# Fitting an antibody to a heavy-metal-associated domain

A site that combines an acidic loop, exposed strand backbone and small hydrophobic patches poses a chemical problem: a binder must cover the nonpolar surface while compensating polar groups for the water they lose. Here the site belongs to a heavy-metal-associated domain-containing protein from Sphingobacteriaceae, and the binder is an antibody Fv.

Target sequence: MDVLIFKTSVATPGQASRLQPLLSALADIKQYTFDLEDCDRVLRIVSSRIEPQTINHILRIAGFSCEELK

Starting antibody: VH: EVQLVQSGAEVKKPGASVKVSCKASGYTFDYLSIHWVRQAPGQGLEWIGGIKPQKGYAFYRRKFQGRVTMTADTSTSTVYMELSSLRSEDTAVYYCARNDLKRWAFDYWGQGTLVTVSS VL: DVQVTQSPSSLSASVGDRVTITCRSSESGTGYNNNNALSWYLHKPGKAPQLLIYETSNRFSGVPDRFSGSGSGTDFTLTISSLQPEDFATYYCQQNHNSRHTFGQGTKVEIK

All structures are modelled, and every verdict on binding is a prediction from the modelled interface, not a measurement. Antibody residues are marked HC (heavy chain) or LC (light chain) and numbered sequentially along each chain; unmarked residues are the target's. Each variant is built on and compared with the baseline, the best design so far.

(1) HC L101F/LC R100M edits a leucine lying against Ile5 and Val42 and an arginine salt-bridged to Glu37. The variant ranks worse and is dropped. The phenylalanine keeps the leucine's contacts, but the methionine finds no steady partner, so the lost charge pair is the likelier cause.

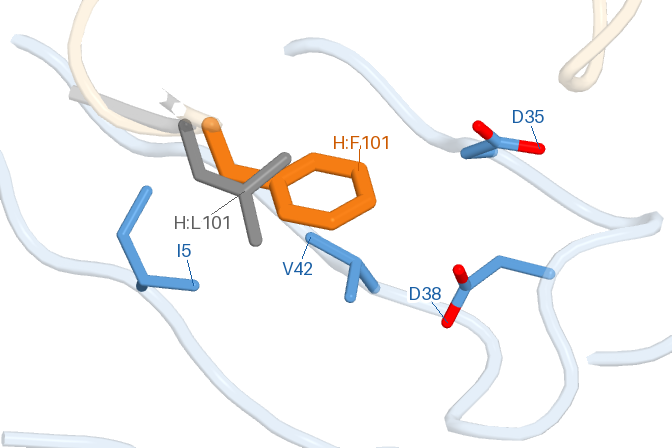
HC L101F is shown near Ile5 and Val42, with the old side chain gray, the new one orange and target residues blue. Only one of the repeated predictions is pictured each time, with dashes for its possible hydrogen bonds; the discussion ignores those that don't recur across predictions.

(2) HC K102Q/LC R100N replaces a lysine resting on Val3 and the same arginine. The predicted effect is negative, and the baseline stands. Glutamine preserves the lysine's contacts while asparagine only grazes Glu37, again implicating the salt bridge.

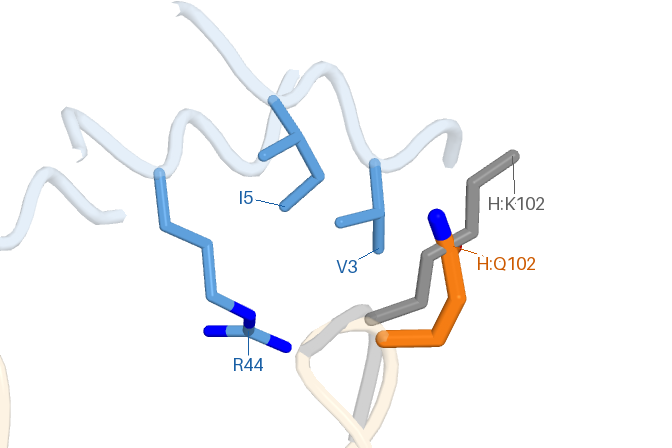
HC K102Q is shown with Val3, Ile5 and Arg44.

(3) HC K52F/LC Y32I removes a lysine paired with Asp38 and Asp40 and a tyrosine covering Pro13, Ala16, Phe34 and Leu36. The pair is predicted to be damaging and is discarded. Isoleucine covers the same patch, but the antibody shifts, bringing HC Phe52 against Val3 and Arg44. The lysine probably anchors the original orientation.

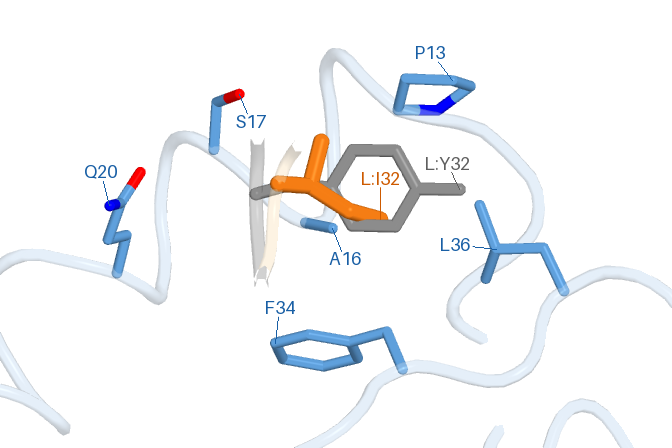
LC Y32I is shown with Pro13, Ala16, Phe34 and Leu36.

(4) HC Y57I/LC N33H alters two residues that hydrogen-bond to target backbone, at Glu37 and Phe34 respectively. This variant ranks far worse and is set aside. Both bonds disappear, as does the one from LC Asn35 to Thr33. The combined loss may explain the result, though neither edit is isolated.

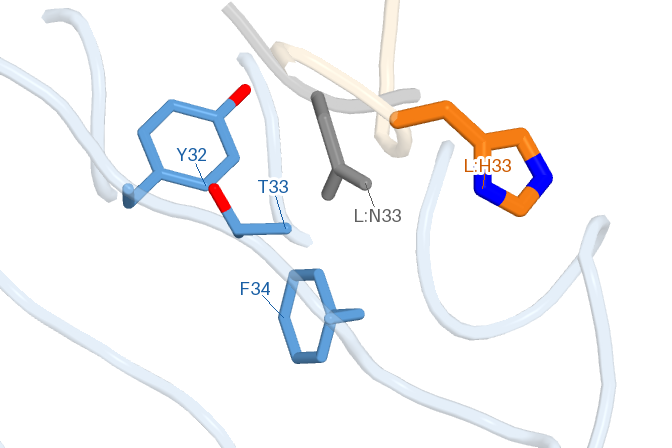
LC N33H is shown with Tyr32, Thr33 and Phe34.

(5) HC F29Q/Y57F changes a phenylalanine without steady contact and the tyrosine touching Glu37 and Cys39. The predicted effect is positive, and both edits enter the baseline. HC Gln29 reaches Lys70, while HC Phe57 stays on Cys39 without bonding to Glu37. That bond appears dispensable, although either edit could supply the gain.

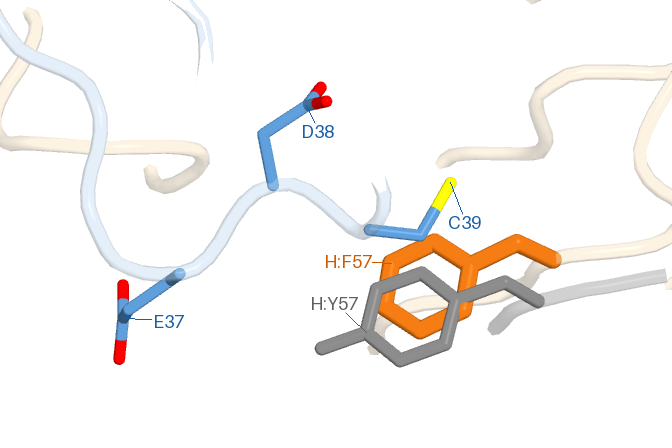
HC Y57F is shown with Glu37, Asp38 and Cys39.

(6) HC F57H/R103G replaces the ring on Cys39 and an arginine that skims Arg44. It ranks worse, so neither edit is kept. The contacts are essentially unchanged and do not explain the decline.

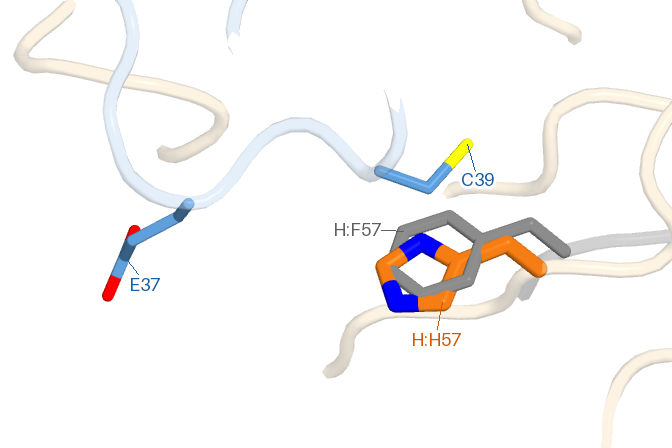
HC F57H is shown with Glu37 and Cys39.

(7) HC R103Y/LC N33Y/LC N98S edits that arginine and two asparagines, bonded to the backbone of Phe34 and Leu36 respectively. The set is predicted to be tolerated, ranking about level, and is not adopted. LC Tyr33 reaches Ser17, Gln20 and Tyr32, but LC Asn34 loses Tyr32 and both original backbone bonds go. Gains and losses plausibly cancel.

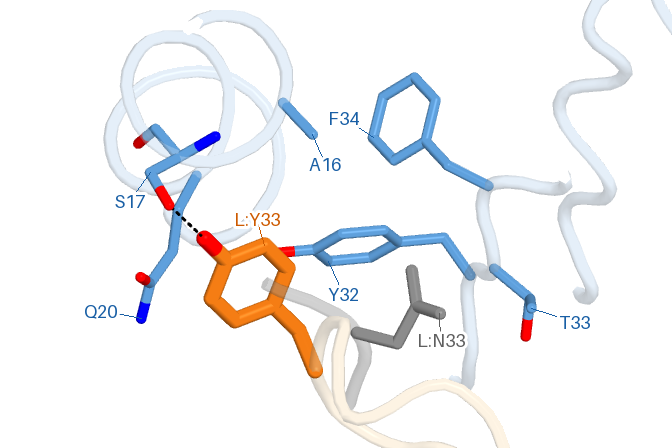
LC N33Y is shown with Ser17, Gln20, Tyr32 and Phe34.

(8) HC K52F/R103K changes the lysine bridging Asp38 and Asp40, along with the arginine near Arg44. The predicted effect is strongly negative, and the baseline holds. Again the antibody shifts, with HC Phe52 settling on Val3, Ile5 and Arg44. The same shift with a different companion edit supports an anchoring role for HC Lys52.

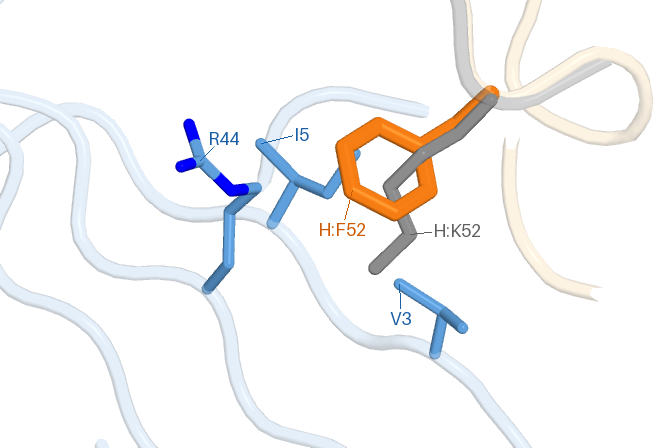
HC K52F is shown with Val3, Ile5 and Arg44, the old binder superimposed on the new pose.

(9) HC L101D/LC N35S replaces the leucine on Ile5 and Val42 and an asparagine bonded to Thr33. Predicted to be severely damaging, the pair is dropped. Serine retains the bond, whereas aspartate loses Val42 and sits near Asp38. Charge repulsion and poorer hydrophobic packing are the likely costs.

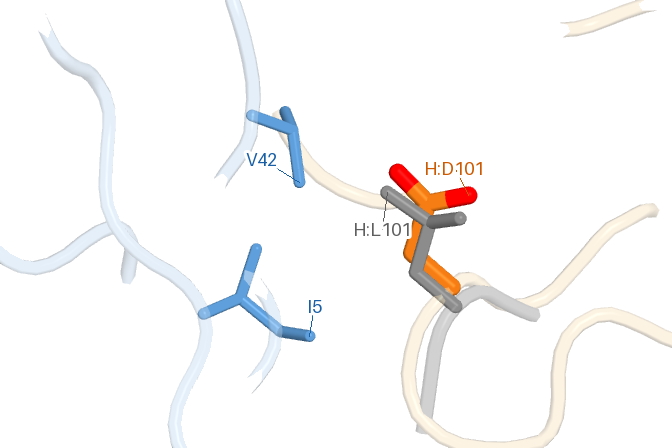
HC L101D is shown with Ile5 and Val42.

(10) HC R103K/HC W104N/LC N33S edits the arginine near Arg44, a tryptophan on Thr33 and the asparagine bonded to Phe34. The variant ranks better and becomes the baseline. Serine keeps the asparagine's contacts, both new HC residues merely brush Arg44, and HC Asp30 gains a backbone bond to Lys70. The tryptophan seems unnecessary, but the source of the gain is unclear.

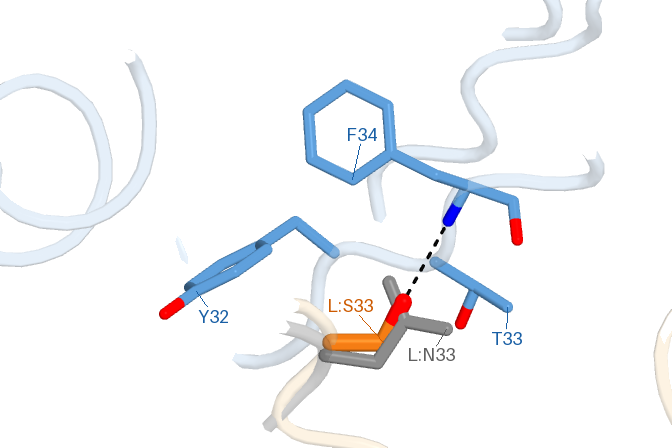
LC N33S is shown with Tyr32, Thr33 and Phe34.

(11) HC K55S/HC F57Y/HC K102R/LC N96R changes a lysine paired with Asp40, the ring on Cys39, the lysine on Val3 and an asparagine with no steady contact. It ranks worse and is discarded. HC Tyr57 and HC Arg102 add bonds to target backbone, and LC Arg96 pairs with Asp35, yet HC Ser55 gives up Asp40. That loss may outweigh the additions.

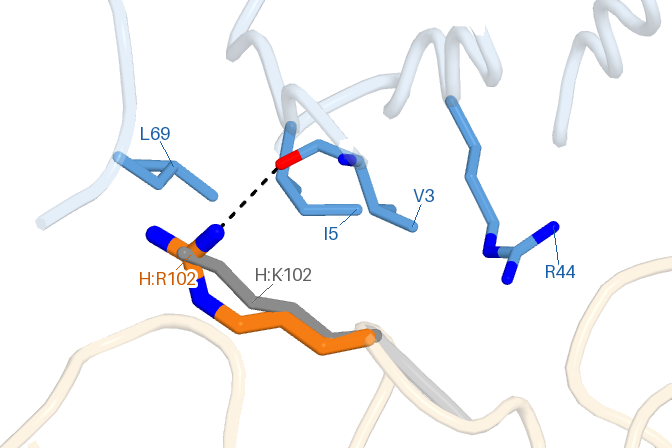
HC K102R is shown with Val3, Ile5 and Arg44.

(12) HC Q54G/LC G31P/LC A37N/LC S99R alters three residues with little or no target contact and a serine hydrogen-bonded to Asp35. The combination is predicted to be advantageous, and all four edits carry forward. LC Arg99 forms salt bridges with Asp35 and Asp38, and LC Asn37 bonds to Gln31. These contacts probably help, though glycine and proline may also reshape their loops.

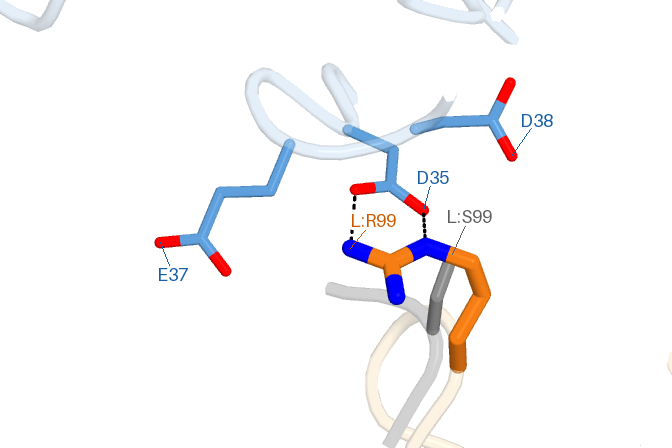
LC S99R is shown with Asp35, Glu37 and Asp38.

(13) HC Y31L/LC N37Q/LC N98E replaces a tyrosine on Ile5 and Lys70 and asparagines now bonded to Gln31 and the Phe34 backbone. The predicted effect is negative, leaving the baseline in place. Leucine maintains the packing, but both hydrogen bonds vanish and LC Glu98 lies against Asp35. The LC edits therefore look more suspect.

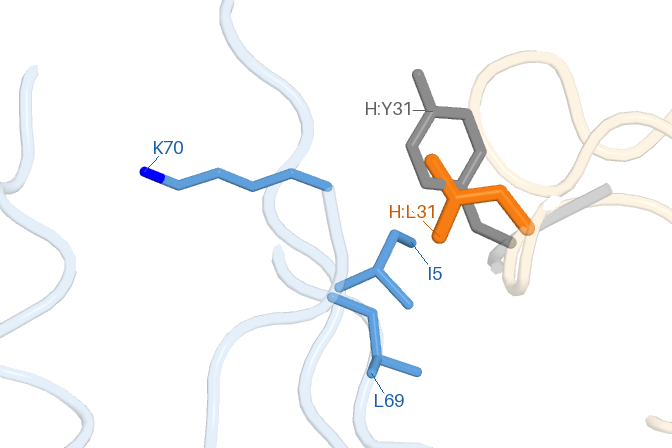
HC Y31L is shown with Ile5, Leu69 and Lys70.

(14) HC K52Y/HC K103E/LC N37R/LC N98L changes the lysine on Asp38 and Asp40, the lysine near Arg44 and the same two asparagines. The variant ranks far worse and is dropped. HC Tyr52 offers a hydrogen bond to Asp38 in place of the salt bridges, and both asparagine bonds are lost. Weaker charge pairing probably contributes.

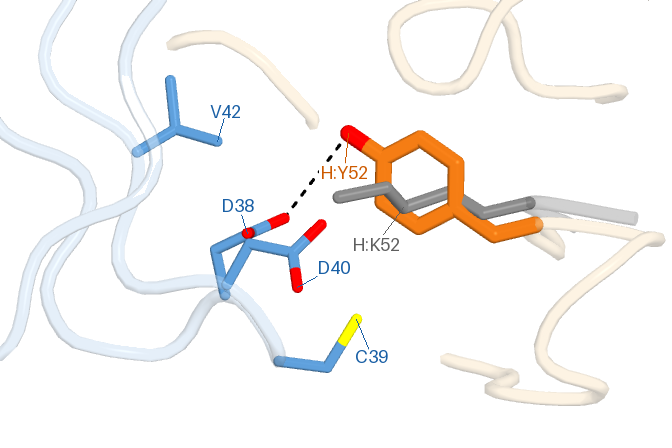
HC K52Y is shown with Asp38, Cys39 and Asp40.

(15) LC N98F/R99K edits the asparagine bonded to Phe34 and the arginine spanning Asp35 and Asp38. This pair is predicted to be damaging and is not kept. Phenylalanine loses the bond, and lysine scarcely reaches Glu37 while pairing with neither aspartate. Arginine's broad guanidinium group may matter beyond its charge, although the neighbouring edit confounds the comparison.

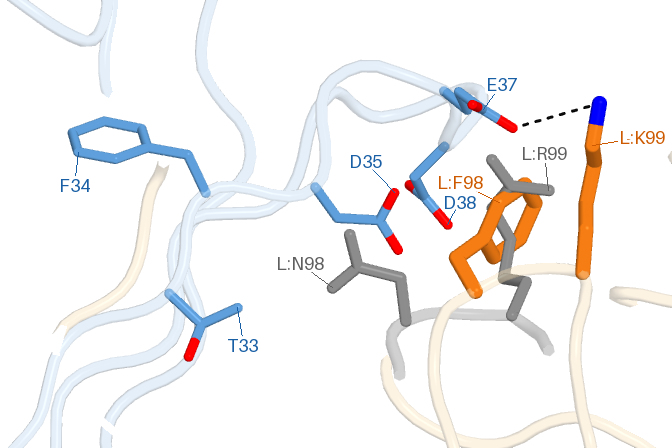
LC N98F/R99K is shown with Phe34, Asp35, Glu37 and Asp38.

(16) LC P31I/N34H replaces a proline without steady contact and an asparagine bonded to the backbone of Lys30 and Tyr32. The predicted effect is strongly negative, and the baseline stays. Histidine keeps the main-chain pairing with Tyr32 but loses the side-chain bonds, and LC Asn98 lets go of Phe34. A disrupted polar network is a likely cause, perhaps with lost proline rigidity.

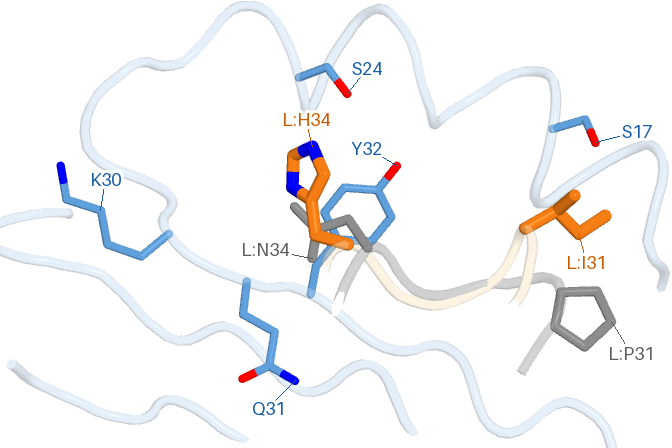
LC P31I/N34H is shown with Ser17, Lys30, Gln31 and Tyr32.

The best design is variant 12, which ranks far better than the start and has a confidently predicted interface. It carries HC F29Q/Q54G/Y57F/R103K/W104N and LC G31P/N33S/A37N/S99R.

Final antibody: VH: EVQLVQSGAEVKKPGASVKVSCKASGYTQDYLSIHWVRQAPGQGLEWIGGIKPGKGFAFYRRKFQGRVTMTADTSTSTVYMELSSLRSEDTAVYYCARNDLKKNAFDYWGQGTLVTVSS VL: DVQVTQSPSSLSASVGDRVTITCRSSESGTPYSNNNNLSWYLHKPGKAPQLLIYETSNRFSGVPDRFSGSGSGTDFTLTISSLQPEDFATYYCQQNHNRRHTFGQGTKVEIK

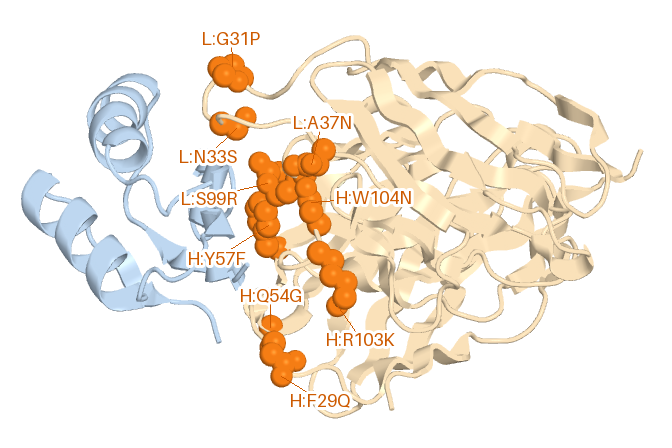
The final complex is shown with the target pale blue, the binder pale orange and side chains that differ from the start as orange spheres.

Because every variant combines edits, preferences at single positions remain inferences. Around the acidic stretch from Asp35 to Asp40, the predictions favor well-placed positive charges: HC Lys52, HC Lys55 and LC Arg99, with LC Arg100 also worth keeping. Along Lys30 to Phe34, they favor compact hydrogen-bonding side chains, notably asparagine at LC 34, 37 and 98. The favored nonpolar contacts put HC Leu101 on Ile5, HC Phe57 on Cys39 and LC Tyr32 over Pro13, Ala16, Phe34 and Leu36.

The predictions disfavor aromatic residues at HC 52, acidic residues beside the target's aspartates at HC 101 or LC 98, and bulkier replacements that break the LC hydrogen bonds without compensation.